User: What is the target, and where does the binder sit?

Expert: It is a DUF6950 domain-containing protein from Hyphomicrobiales. The site is a helix and its flanking loops, rich in lysine and arginine.

User: The target sequence is: MKHPDWEKRLVAVTERHLRTPCVWGEDDCLLTVADAIEAMTGTDHAADIRGKYKSKTGAYRLIKKRGYPDLASVLGSLFEGIPPAIAMRGDVGIYDSTAGYFTEYGFALKADDGLRFIPRTMVDKAFKVT

The starting antibody Fv is: VH: QVQLQESGPGLVKPSETLSLTCTVSGFSVSNADWHWVRQAPGKGLEWLGVIYSKGNTDYNTPFTSRLTISVDTSKNQFSLKLSSVTAADTAVYYCAREDDNYFDHWGQGTLVTVSS VL: EIVLTQSPDFQSVTPKEKVTITCRASQSVVDELHWYQQKPDQSPKLLIKHANKLQSGIPSRFSGSGSGTDFTLTINSLEAEDAATYYCQQEFGLPETFGQGTKLEIK

Folding the sequences together gives this model.
């Protein structure tokens, strides 16, 4: 369930991450998407993994240890898959095996020094956040 | 005490499948990640792959088409199958348990020779 | 692939001397670098985990240091039983890789 003001909360979390460097286990692509979902819904789907890994390999091993082959499988376990063409801001998705979320500025992806935005037409898979 | 023991044929013909089993005692195979590592005679250690506790795997790139790692929870074992072997696959094969990104327990190793 | 290059490949050493072995990674592995000892006809044995943490049961004459790309294993008064081959290993990236090994022999 999204908060009544989820749109303002999505903007705030996006601004927080805009210039935040990628640090695995603290502010990486998995946790940035989890932060966006938490901002909108109040639920932290990454609560039990924060600080539990130090590297990209460590993150993906942790996902595989939990029975998910990839990030798309994690998102699909939480949310309904939808065509990317109908995804709206606040929905989440996958580009090139990397998790991101839809904003009014495009599809946000965590990069080394903050967020970058790509056109929504490039997104491979999308999931509706409810 | 956690103990690992490799078993399988010591001689395999070229083009056939190398098949090894690691028997785990003192610990449940379902509760850790399990690796295969090999060492050609006179050479260094080579990581082959891992099977995670929930059944996913990762394989070293040269082996992705030939290697299968699997688990049998009823026997508390995990296994390696390497297809289409050649003399280059002659090595001592080790099974290992992972703890926090390092290998804290190793089997004693088993030599497999690929020869006609 | 992250290549680990050890130095030296081989060293003949007198007992009670200090021995230093290095491992250089082709890219940063932060502290995800581990050291193993392998005696002839034996399986590898974990010595040092996460660059500088001594494994339980390993003598205190062994120590590790470094981070990023440059790592060192030190033996502070070599004993005869330390004749072995030493390997560094990283799990920061896939595939996991080992260094080529450093063989220590007693003079």

Expert: All structures and binding effects here are computed predictions, not laboratory measurements. Numbering is sequential along each chain, with binder residues marked VH or VL. Each variant is compared with the reference, the best design so far.

User: Before I order leucine in place of VL Gly93, which grazes target Thr57, does it hurt binding?

Expert: Yes, predicted binding suffers badly, and no reliable pose emerges. Leucine may be too bulky for this spot in CDR-L3.

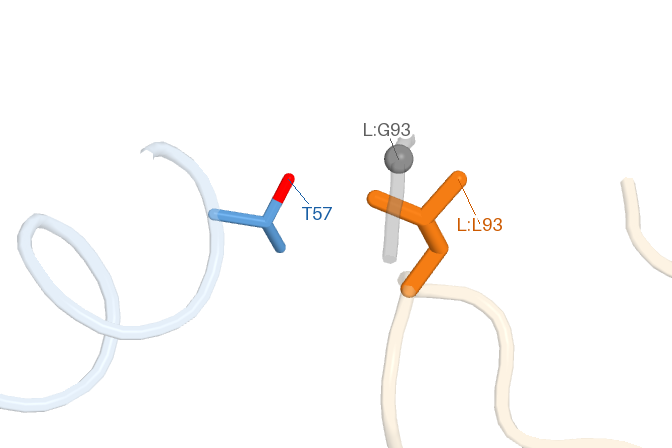
Leucine (orange) in place of VL Gly93 (gray), with target Thr57 (blue). Here and below, any dashes link polar atoms that lie close in one sampled model; only those that persist from model to model count as bonds in the text.

User: Imagine asparagine in place of VL Phe92 and serine in place of VL Gly93. The phenylalanine rests on target Ser55 and makes a backbone hydrogen bond to Thr57, which the glycine brushes. How does affinity compare?

Expert: Predicted affinity is much lower, with no dependable pose. Losing aromatic packing could be responsible, but this variant cannot separate the edits.

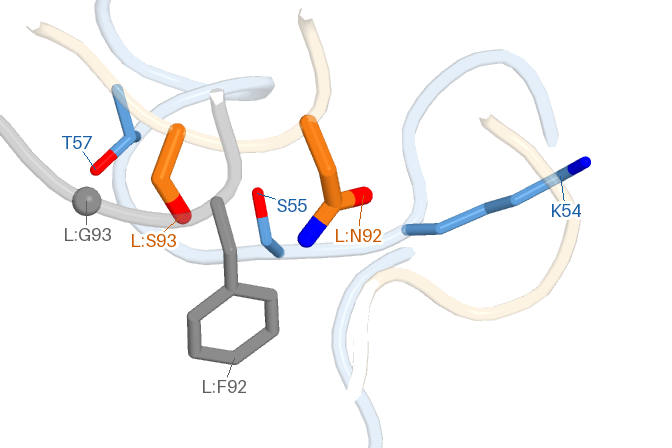
Asparagine and serine in place of VL Phe92 and Gly93, with target Lys54, Ser55 and Thr57.

User: VH Lys54 lies against target Lys65, Arg66 and Gly67. What does valine in its place do, together with valine in place of VL Phe92, the ring on target Ser55?

Expert: The modelled interaction loosens sharply, leaving the pose uncertain. Short, branched valine may lack the reach needed at either position.

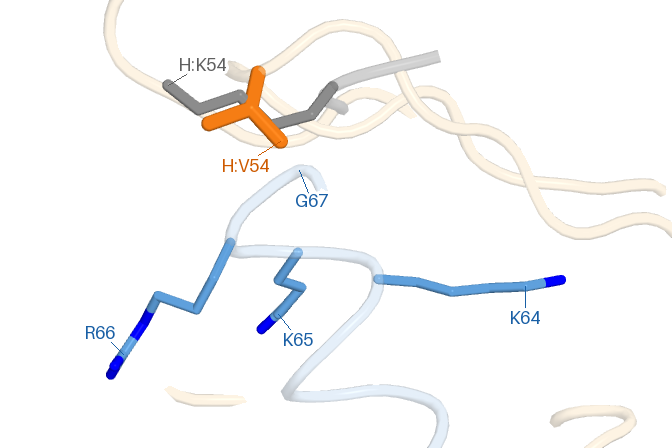
Valine in place of VH Lys54, with target Lys65, Arg66 and Gly67.

User: VH Asp33 forms salt bridges with target Arg61 and Lys65. Does tryptophan in its place hurt?

Expert: Yes, binding is expected to suffer greatly. No convincing complex forms, plausibly because a neutral ring cannot pair with those positive charges.

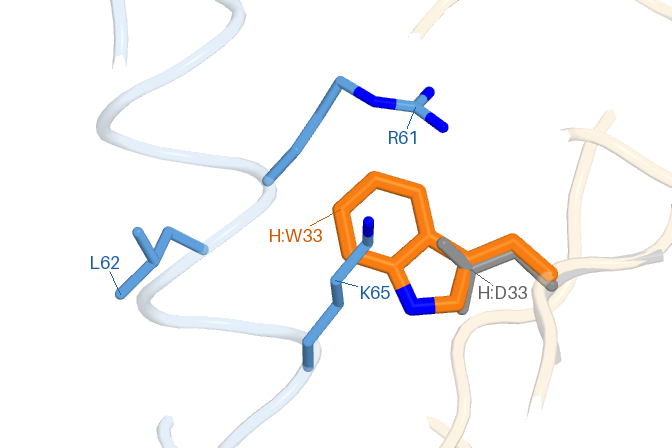
Tryptophan in place of VH Asp33, overlaid on the reference pose with target Arg61, Leu62 and Lys65.

User: Suppose the only edit is tyrosine in place of VL Asp31, which salt-bridges target Lys54. Where does affinity land?

Expert: Far below the reference, by prediction. The new contacts are unclear, but the lost charge pair is a likely cause.

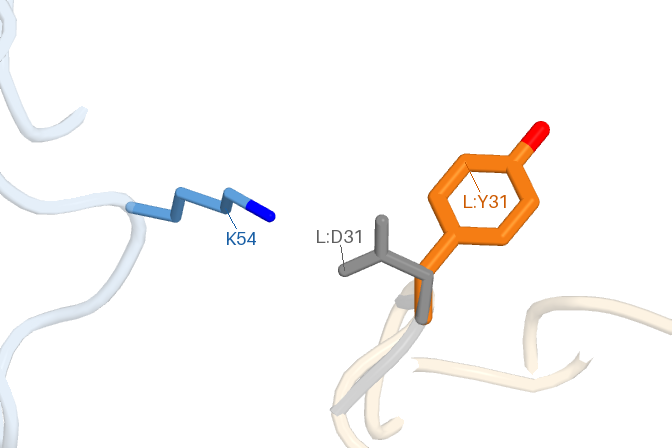
Tyrosine in place of VL Asp31, overlaid on the reference pose with target Lys54.

User: VH Asn56 leans on target Lys64 and hydrogen-bonds to the backbone of Lys64 and Tyr68. Say what aspartate in its place does.

Expert: It greatly loosens the predicted interaction, and the binder finds no settled position. Aspartate cannot donate hydrogen bonds as the amide does, and its charge may sit poorly beside backbone carbonyls, even on a basic target.

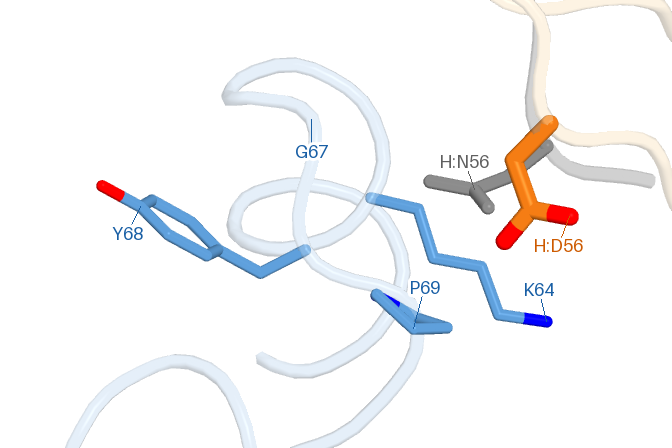
Aspartate in place of VH Asn56, with target Lys64, Gly67, Tyr68 and Pro69.

User: VL Glu91 only skims target Thr57 and Arg61. Is there a cost to glycine in its place?

Expert: Yes, a large one in predicted binding, with no trustworthy pose. Such light contacts do not explain it; perhaps glycine leaves a gap or makes the loop too flexible.

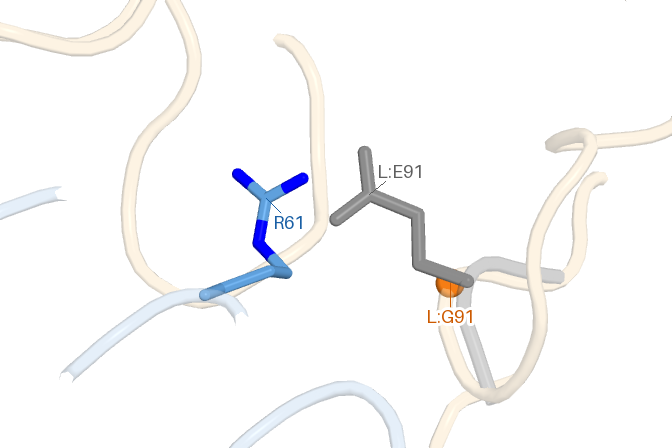
Glycine in place of VL Glu91, overlaid on the reference pose with target Arg61.

User: Picture serine in place of VH Asp33, the partner of target Arg61 and Lys65. How does affinity compare?

Expert: Computed affinity is much lower, and the pose is unresolved. With both small and large neutral replacements faring poorly, the negative charge seems to be what matters.

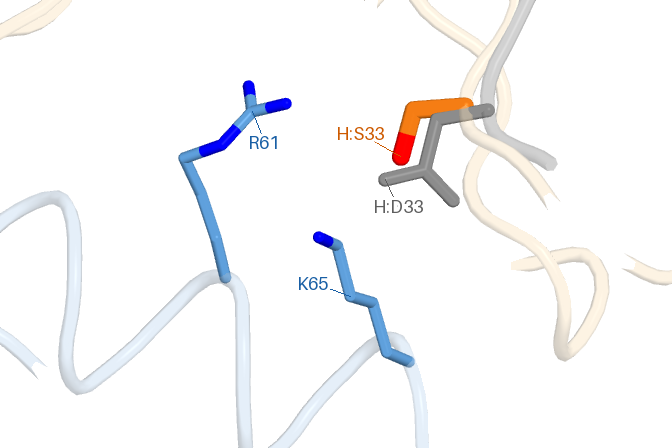
Serine in place of VH Asp33, overlaid on the reference pose with target Arg61 and Lys65.

User: What happens with arginine in place of VH Lys54, which lies along target Lys65 through Gly67?

Expert: The predicted interaction weakens severely, without a clear pose. Keeping the charge is not enough. Given the earlier valine variant, lysine's slender, flexible shape may matter.

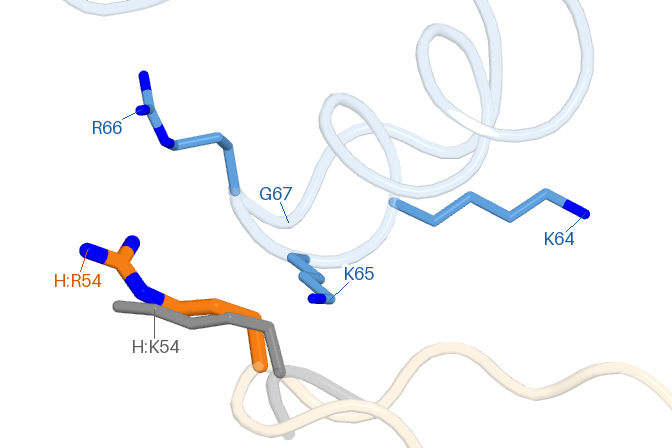
Arginine in place of VH Lys54, with target Lys65, Arg66 and Gly67.

User: Does it hurt to order serine in place of VH Asn31, which has no lasting target contact, with leucine in place of VH Asn56, which bonds to the backbone of target Lys64 and Tyr68?

Expert: No, predicted binding improves greatly, and both edits enter the reference. Leucine nestles against target Lys64, Gly67, Tyr68 and Pro69, while serine still makes no steady contact. Elsewhere, VL Phe92 gains packing against target Lys54, and VL Leu94 against target Arg61. Leucine's nonpolar fit is the likelier explanation, though neither edit is tested alone.

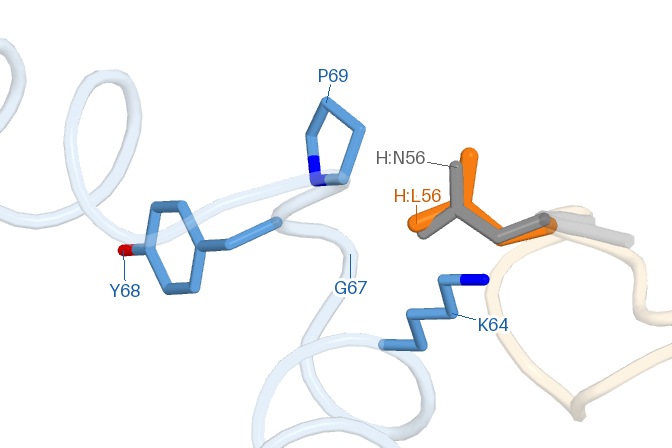
Leucine in place of VH Asn56, with target Lys64, Gly67, Tyr68 and Pro69.

User: Imagine asparagine back in place of VH Leu56 on that patch, plus aspartate in place of VL Glu32, which now salt-bridges target Lys54. What of affinity?

Expert: It is predicted to be far lower. Aspartate keeps the salt bridge, whereas asparagine engages only target Lys64, through packing and a backbone hydrogen bond. That points toward the loss of leucine's broader packing, although the shorter acid could contribute.

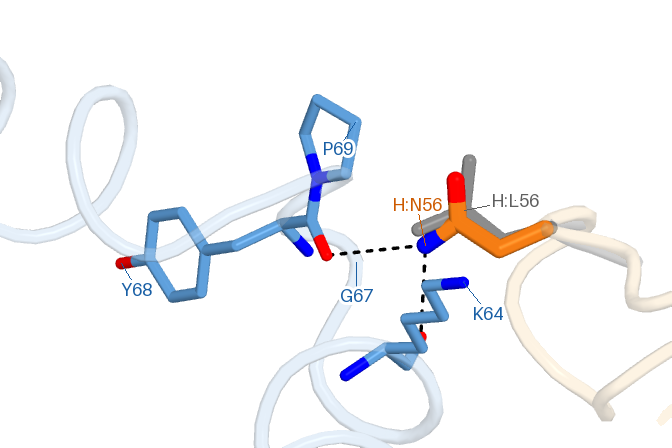
Asparagine in place of VH Leu56, with target Lys64, Gly67, Tyr68 and Pro69.

User: Say what threonine in place of VH Asp58 does alongside glutamate in place of VL Val30. The aspartate salt-bridges target Lys64; the valine just reaches target Lys54.

Expert: They loosen the modelled interaction drastically, and no firm pose remains. The missing salt bridge is a reasonable suspect, but either edit could be harmful.

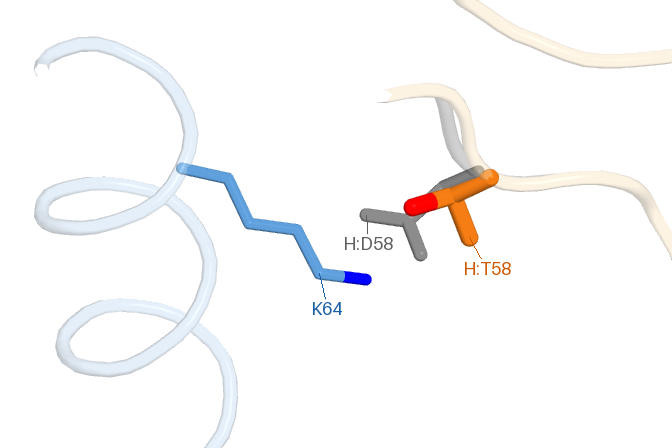
Threonine in place of VH Asp58, overlaid on the reference pose with target Lys64.

User: Does binding suffer with tyrosine in place of VL Glu32, paired with target Lys54, and alanine in place of VL Gly93, beside target Thr57?

Expert: Yes, predicted binding is weaker. Tyrosine lies against target Lys54 and hydrogen-bonds to its backbone, but the salt bridge is gone. Alanine's contact with target Thr57 stays marginal. The lost charge may explain the drop, though alanine's share is unknown.

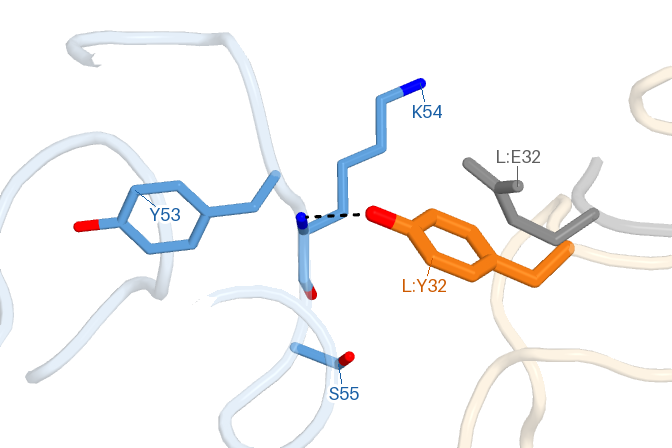
Tyrosine in place of VL Glu32, with target Tyr53, Lys54 and Ser55.

User: In this reference, VL Glu91 makes a salt bridge and a backbone hydrogen bond with target Arg61. How does affinity compare with isoleucine in its place?

Expert: Predicted affinity is higher, and this variant becomes the reference. Isoleucine only grazes target Thr57 and Arg61, and that arginine also loses its packing with VL Leu94 and its salt bridge with VL Glu96. The contacts do not explain the gain. Since glycine does poorly here, side-chain bulk may support the loop.

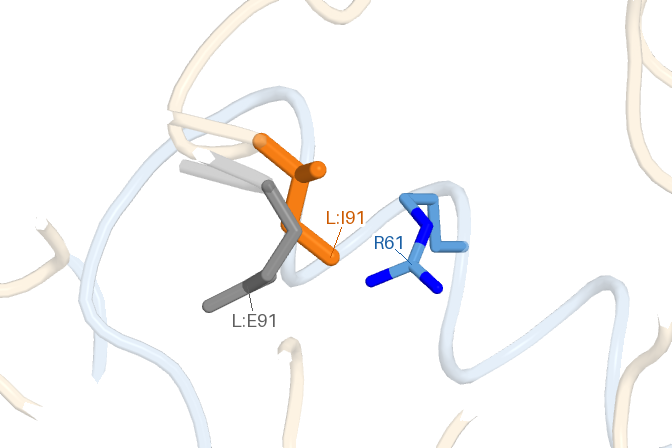
Isoleucine in place of VL Glu91, with target Arg61.

User: VH Tyr52 hydrogen-bonds to target Arg61 and spreads across Arg61, Lys64 and Lys65. What does glutamate in its place do?

Expert: The computed interaction becomes much looser, with no credible pose. Lysine and arginine have long hydrocarbon stems, and an added charge apparently cannot replace a ring lying across them.

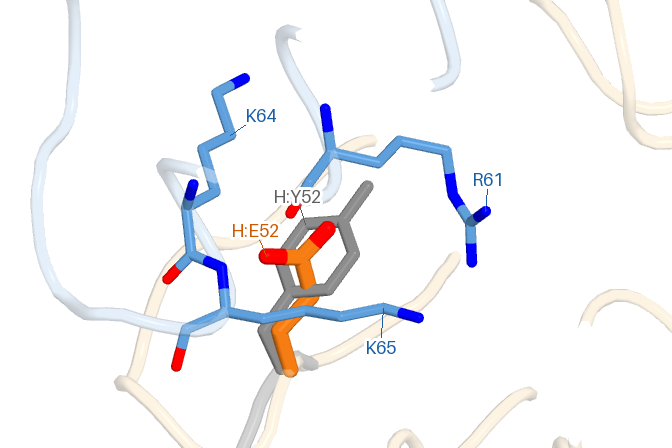
Glutamate in place of VH Tyr52, overlaid on the reference pose with target Arg61, Lys64 and Lys65.

User: Before I order serine alone in place of VL Gly93, which brushes target Thr57, does it hurt?

Expert: No, it is predicted to be essentially neutral, and the reference keeps glycine. Serine makes the same faint contact. This suggests the earlier paired variant suffers mainly from losing VL Phe92, although the backgrounds differ.

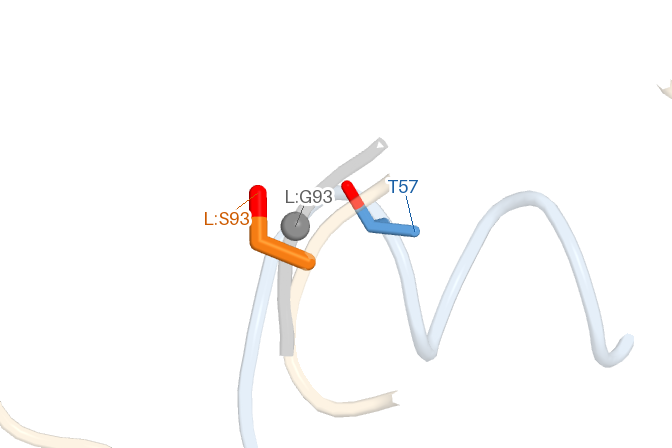
Serine in place of VL Gly93, with target Thr57.

User: Which design is best overall?

Expert: The one carrying VH Ser31, VH Leu56 and VL Ile91. Its predicted binding is far better than the start's, with moderate confidence in the interface. Its sequence is: VH: QVQLQESGPGLVKPSETLSLTCTVSGFSVSSADWHWVRQAPGKGLEWLGVIYSKGLTDYNTPFTSRLTISVDTSKNQFSLKLSSVTAADTAVYYCAREDDNYFDHWGQGTLVTVSS VL: EIVLTQSPDFQSVTPKEKVTITCRASQSVVDELHWYQQKPDQSPKLLIKHANKLQSGIPSRFSGSGSGTDFTLTINSLEAEDAATYYCQQIFGLPETFGQGTKLEIK

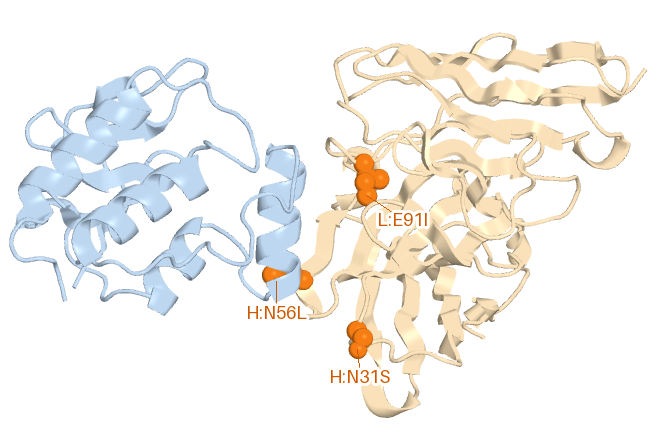
The final complex, with the target pale blue, the binder pale orange and side chains differing from the start as orange spheres.

User: What does this target want from a binder?

Expert: The predictions favor acids facing its positive charges: VH Asp33 at target Lys65, VH Glu98 at target Arg61 and Lys65, VH Asp58 at target Lys64, and VL Asp31 and Glu32 at target Lys54.

They also favor aromatic and nonpolar packing: VH Tyr52 across the helix, VL Phe92 on target Lys54 and Ser55, and VH Leu56 against the target loop from Gly67 to Pro69. They support keeping VH Lys54, isoleucine at VL 91 and a small residue at VL 93.

They argue against removing those acids, putting glycine at VL 91, or adding negative charge indiscriminately. At VH 52 and 56, even this basic site is predicted to prefer packing to another acid.